The target is an orphan protein from Pseudoalteromonadaceae.

Target sequence: MSDIQFLNVDLEIESKQDIAQLVSDLGKSAMVLHYDKDETRQLARIEANIDVTSPDSAINHLCELIESCSRNALKQWLTCTKRTFDIGFQSGRNPKCFNQALHADTLLRISAIGAGIEITLYPVE

Starting minibinder sequence: MSREEEIYIVMRRLRVKLLDYMNEVARYMGLEEDTDEEYELLRRAVYPEAKERFMKKLGVEELSEEDEEIFEHYLDYRIQKLREIYEERRRARQ

Structure prediction before any mutation:
């Protein structure tokens, strides 16, 4: 029987303005899964380090990257219309309770940088 | 859903199983040094099975050149992150 799996946290960002420096800065220590831009918007998904084993540790890692960006990248962060930590899970068939926690300090850190949380649960295969 | 989004979802859902597989192969190979040569060997060793798992989950029997380039980008990223993890563990043991 398969267990529920944590699939990492992906940072999703979107802006009507240029975010190339922000994406470049984040890409130094995280994976840029894709970066799309057109006439009306730019958007990117950045994945936390694969060594992370919980949403709490992944989000703290991404927060540190955002907090330590260059001044120009931070300006771009502030222009974003979407700043979201997407917490991914794969459903399992094992009927056990599954718990994941975000610590109070982590919630404060998320709020301080103006980000939100999404949860994506993929159905059983 | 766009093709890029499909590939993203597949690689995201394979993340844990591919990491487990790569760790198993690395353990079998006895990787103890942080050299480009060792990680190129790891890449070659894991590539056929990783590609097969990717194609199976994507639902195809062959990859187009574009799809294979995207797959390779994700695989190379995963190998680089595994290398960073092993380097951190080596430093912690010293």

All structures and effects on binding described here are computed predictions, not measurements.

## Round 1: E88Q

E88Q, in the binder's helix 3, is expected to help binding. The glutamate has no stable partner, whereas the glutamine just reaches target D51, and binder R12 and R15 gain hydrogen bonds to target N8 and the L7 backbone, respectively. Removing a negative charge near an aspartate probably relieves repulsion. This variant becomes the parent sequence.

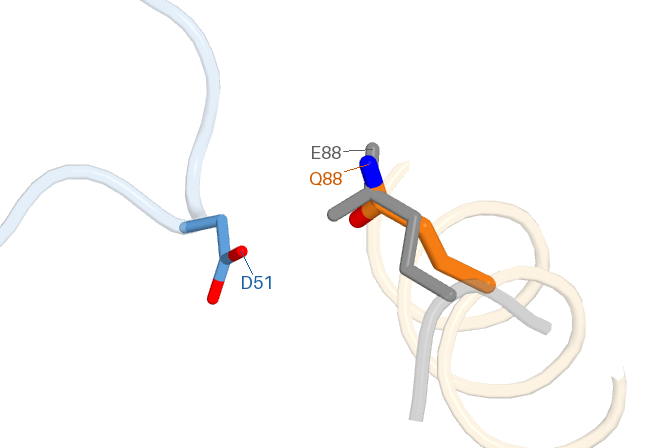
E88Q beside target D51, with the old side chain in gray, the new one in orange and the target in blue. The close-ups each come from a single predicted structure, whose polar contacts are dashed; the text follows the consensus of the predictions, so the two can differ.

## Round 2: R12M

In helix 1, R12M is expected to hurt severely and is dropped. The arginine forms salt bridges with target D10 and D86 and hydrogen bonds with N8 and Y122. With methionine, the binder cannot be placed reliably on the target, plausibly because an uncharged side chain leaves both aspartates without their partner.

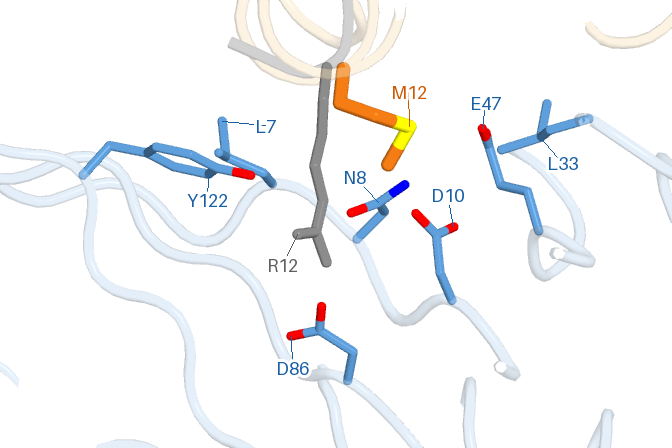
R12M laid onto the parent's pose, among target residues including N8, D10, D86 and Y122.

## Round 3: R13V

R13V, at the next position, is also expected to hurt badly, so the parent sequence stands. Binder R13 lies against target Y122 and hydrogen-bonds to Q90 and the P123 backbone. The valine variant yields no dependable complex. Valine cannot make those bonds and is less suited to a helix, and either could contribute.

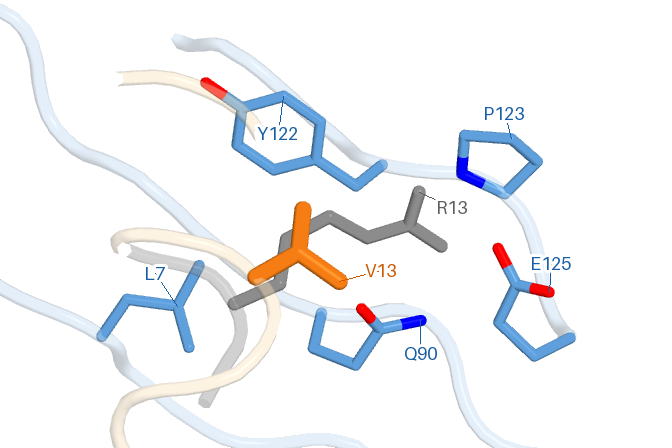
R13V with target L7, Q90, Y122, P123 and E125.

## Round 4: R12Y/Y77N

The pair R12Y/Y77N is expected to hurt greatly and is not kept. It removes both the helix 1 arginine that bridges target D10 and D86 and the helix 3 ring that rests on target M31, and the binding mode becomes uncertain. Round 2 suggests that losing the arginine could be enough, but the two effects are not separated here.

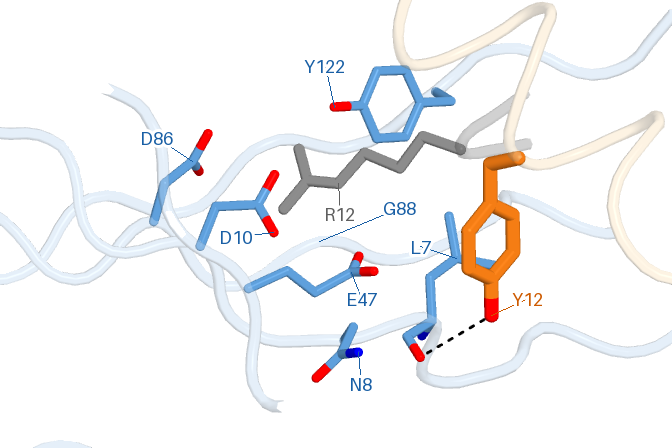
R12Y among target residues including D10, E47, D86 and Y122.

## Round 5: E4L

Near the start of helix 1, E4L is expected to hurt sharply and is discarded. The glutamate touches and hydrogen-bonds to target H34, while the leucine variant has no trustworthy placement. This site may prefer a polar side chain, although the lost contact hardly explains so large an effect.

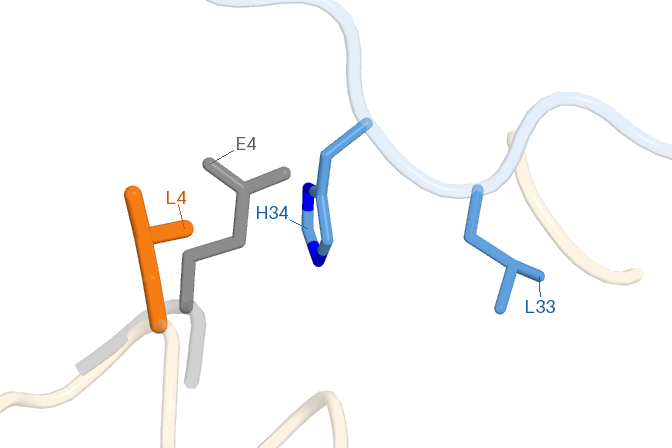
E4L beside target L33 and H34.

## Round 6: Y77L

Y77L, in helix 3, is expected to help a great deal and enters the parent sequence. Tyrosine contacts target M31, whereas leucine sits against both M31 and L33. A branched aliphatic side chain seems to fit this hydrophobic patch on the target's strand better than a large ring with a polar tip. Binder R12 also trades its packing against target N8 for a hydrogen bond to that residue's backbone.

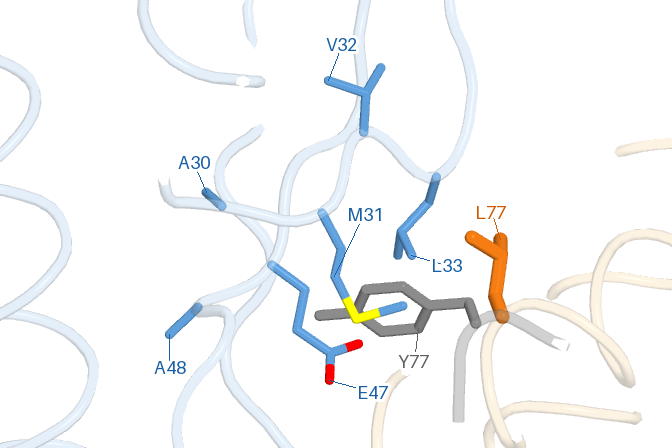
Y77L with target residues including M31, V32 and L33.

## Round 7: D34L

D34L, in a binder loop, is expected to make little difference, and the parent keeps its aspartate. Neither side chain has a lasting contact with the target. Binder Q80 loses its contact with target M31, at no apparent cost.

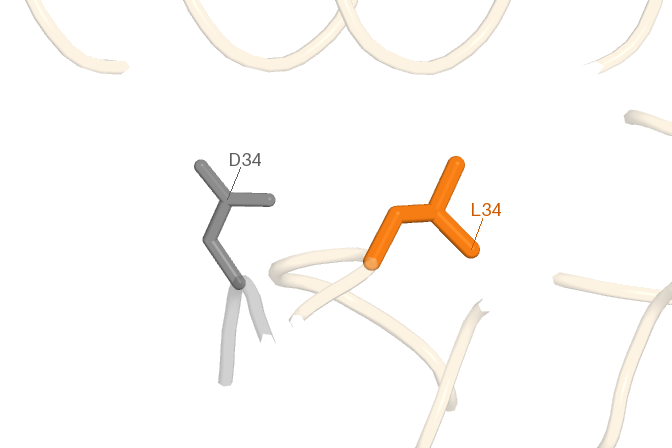
D34L, with no target residue near enough to draw.

## Round 8: Y74L

The helix 3 substitution Y74L is expected to hurt and is set aside. The tyrosine grazes target L33, H34 and R45. Leucine settles against L33 alone, and binder Q80 leaves target M31. The ring's wider reach may suit this partly polar spot, so the swap that benefits binder position 77 does not transfer one helical turn away.

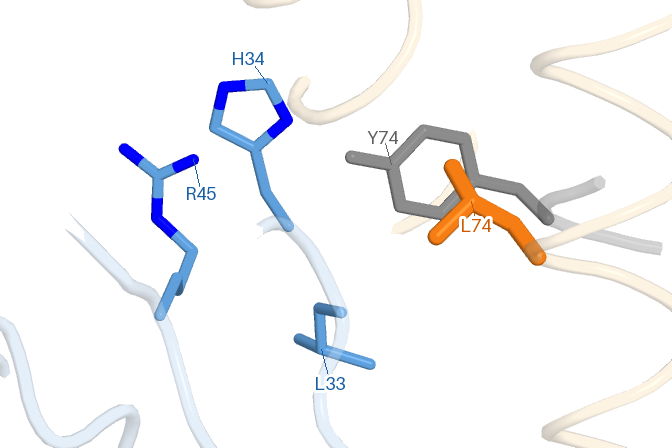
Y74L with target L33, H34 and R45.

## Round 9: R12K

R12K is expected to hurt, and arginine stays in helix 1. Lysine preserves the salt bridge to target D10 and the hydrogen bond to Y122, but loses the bridge to D86 and the hydrogen bonds to N8 and the D86 backbone. The penalty is milder than for methionine. Positive charge therefore appears to do part of the job, with arginine's broad guanidinium group needed to engage several partners at once.

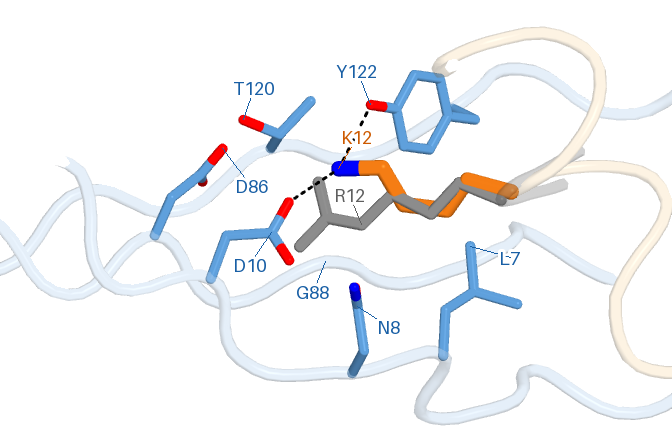
R12K among target residues including N8, D10, D86 and Y122.

## Round 10: K57R

No real change is expected from K57R in helix 2, and it is not adopted. The lysine forms a salt bridge with target E125, which the arginine only brushes. The exact geometry of this charge pair seems to matter little.

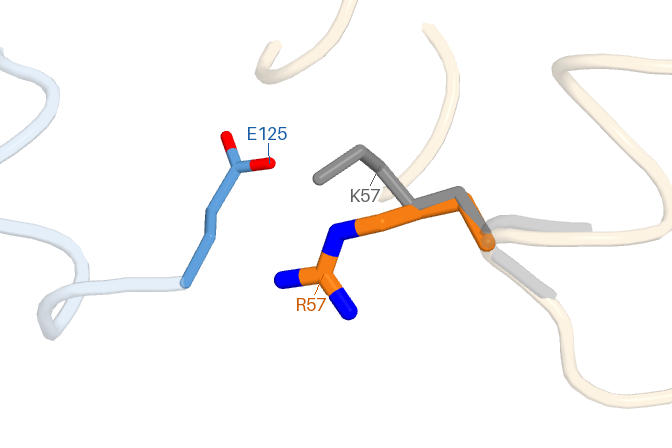
K57R beside target E125.

## Round 11: H73L/E84Q

Together, H73L/E84Q in helix 3 are expected to hurt, and neither is kept. Binder H73 hydrogen-bonds to the backbone of target L33, while leucine finds no consistent contact. At binder position 84, glutamine rests against target N49, which the glutamate scarcely reaches. Binder R12 also loses its bond to the target's N8 backbone. The missing histidine bond is a plausible cause, but neither substitution is tested alone.

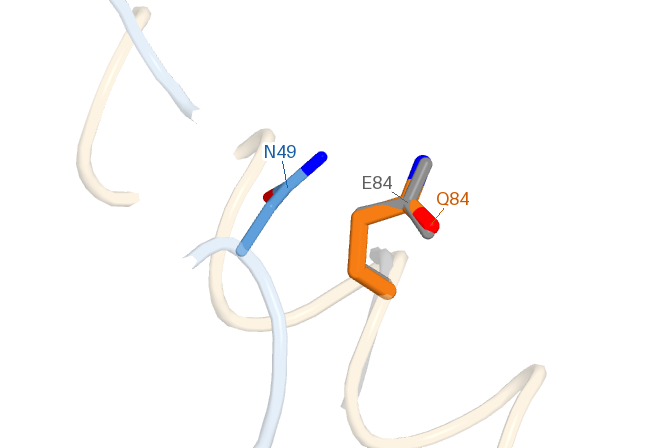
E84Q beside target N49.

## Round 12: E84S

E84S is expected to help and is carried forward. Serine turns a glancing contact between helix 3 and target N49 into closer packing. Binder V16 gains a contact with target L7, though binder R12 gives up its bond to the target's N8 backbone. A small, neutral side chain may sit more easily against this target loop, which also carries the acidic D51.

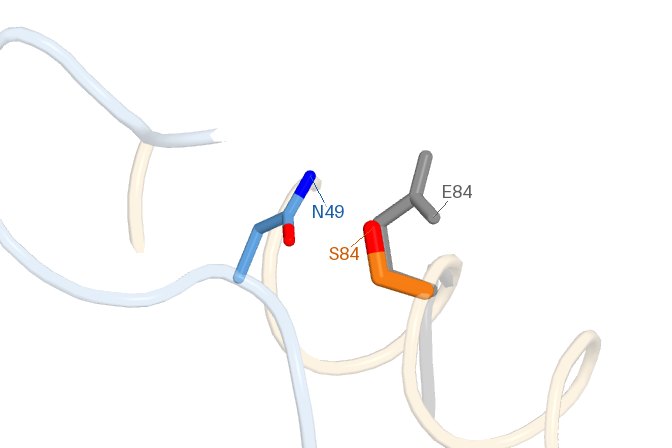
E84S beside target N49.

## Round 13: I9H

In helix 1, I9H is expected to be neutral, leaving the parent sequence unchanged. Histidine lies against target Y122 as isoleucine does and adds a hydrogen bond to it, but binder R12 loses its own bond to that tyrosine. The two changes may cancel. Binder K81 also gains a bond to the backbone of target I50.

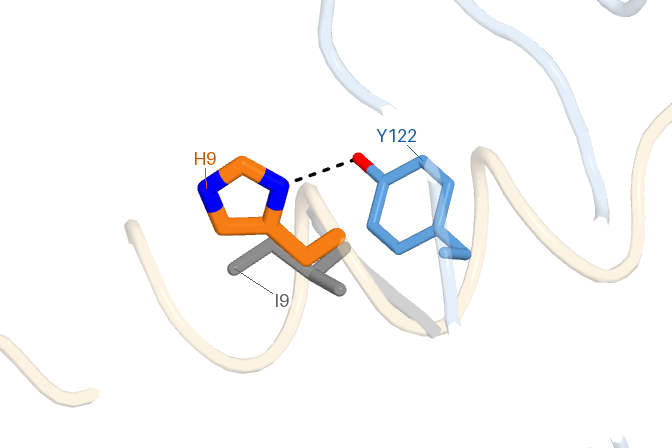
I9H beside target Y122.

## Round 14: Y8D

Y8D, also in helix 1, is expected to hurt heavily and is rejected. Tyrosine hydrogen-bonds to target D10 and leans on R45. Aspartate instead forms a salt bridge with target R45, while the bridges from binder E5 to target R45 and from binder R78 to target E47 disappear. The new acid probably competes with binder E5, and it puts negative charge near target D10 without replacing the ring's bulk.

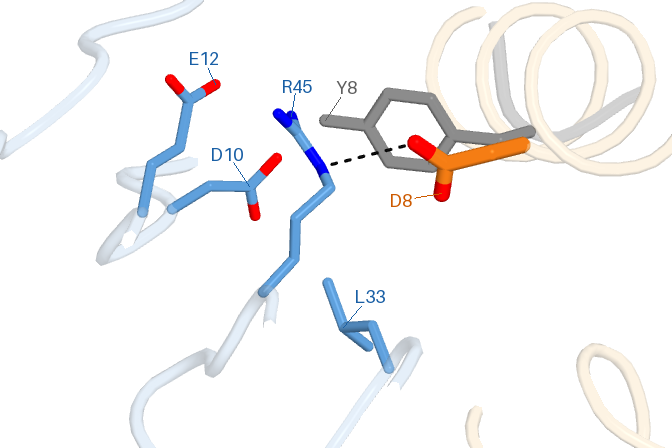
Y8D with target D10, E12, L33 and R45.

## Round 15: Y28E

Binding is expected to stay about level with Y28E, which is not retained. The position lies late in helix 1, and neither residue engages the target. Binder K81 loses a contact with target N49 without evident consequence.

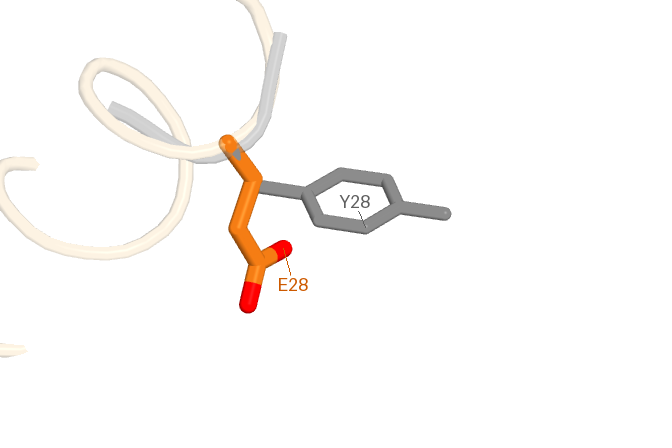
Y28E, with no target residue close enough to show.

## Round 16: E4N

E4N is expected neither to help nor to hurt, so the glutamate remains in helix 1. In this parent it rests against target H34, whereas asparagine hydrogen-bonds to target D36. Among other shifts, binder R15 gains a salt bridge to target D10 and leaves L7. Taken with E4L, this suggests that polarity matters more than charge at binder position 4.

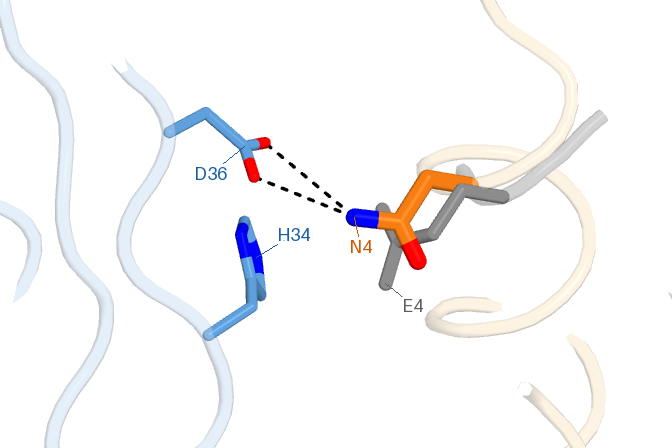
E4N with target H34 and D36.

## Round 17: Q88R

Q88R, in helix 3, is expected to have little net effect and is left out. The glutamine now hydrogen-bonds to the backbone of target N49 and D51 and touches I50. Arginine keeps only the N49 bond and forms no salt bridge with D51. Added packing of binder Y8 and Y74 against target L33 may offset these losses and others at target L7 and N49.

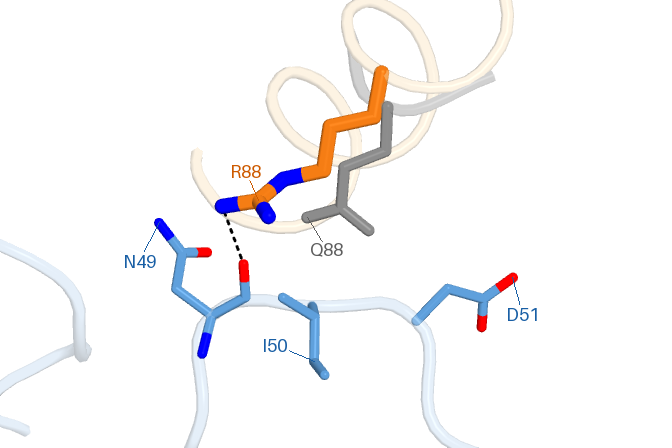
Q88R with target N49, I50 and D51.

## Round 18: I9H/D34L

The combination I9H/D34L is expected to help, and both substitutions join the parent sequence. In helix 1, H9 again takes over the hydrogen bond to target Y122 from binder R12, while the binder's loop residue L34 makes no persistent contact. Target D10 gains packing from binder R12 and a salt bridge from binder R15, and binder Y74 meets target L33. Each substitution is neutral alone (D34L on an earlier parent), and the contacts do not clearly explain their joint benefit.

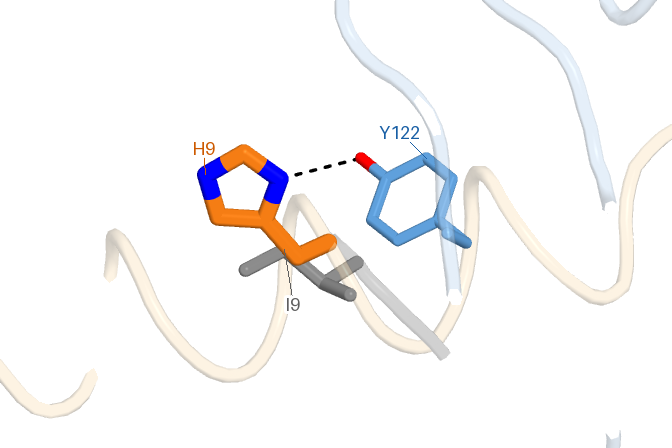
I9H, from the I9H/D34L variant, beside target Y122.

## Final design

The best design is the round 18 variant, which differs from the start by I9H/D34L/Y77L/E84S/E88Q. It is predicted to bind far better than the starting sequence, with a confidently modelled interface.

Final sequence: MSREEEIYHVMRRLRVKLLDYMNEVARYMGLEELTDEEYELLRRAVYPEAKERFMKKLGVEELSEEDEEIFEHYLDLRIQKLRSIYEQRRRARQ

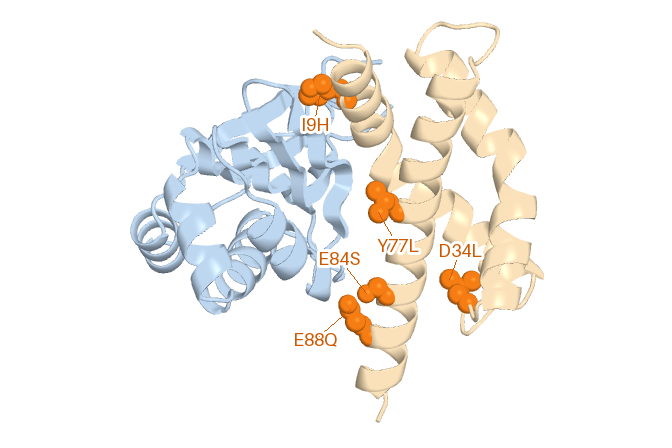
The final complex, with the target in pale blue, the binder in pale orange and side chains that differ from the start as orange spheres.

## What the target wants from a binder

On binder helix 1, the predictions favor arginine at position 12 for target D10 and D86, arginine at 13 for target Q90, Y122 and P123, and tyrosine at 8 for target D10 and R45. Binder position 4 does best with a polar residue, and histidine at 9 is favored when paired with leucine at 34.

On helix 3, they favor leucine at 77 against target M31 and L33, and tyrosine over leucine at 74. Histidine at binder position 73 is probably worth keeping. Facing the target's N49 to D51 loop, the neutral polar residues serine at 84 and glutamine at 88 are preferred to glutamate, with arginine also tolerated at 88.

The predictions argue against replacing binder R12, even with lysine, and against valine at 13, leucine at 4, and acidic side chains at 8, 84 and 88.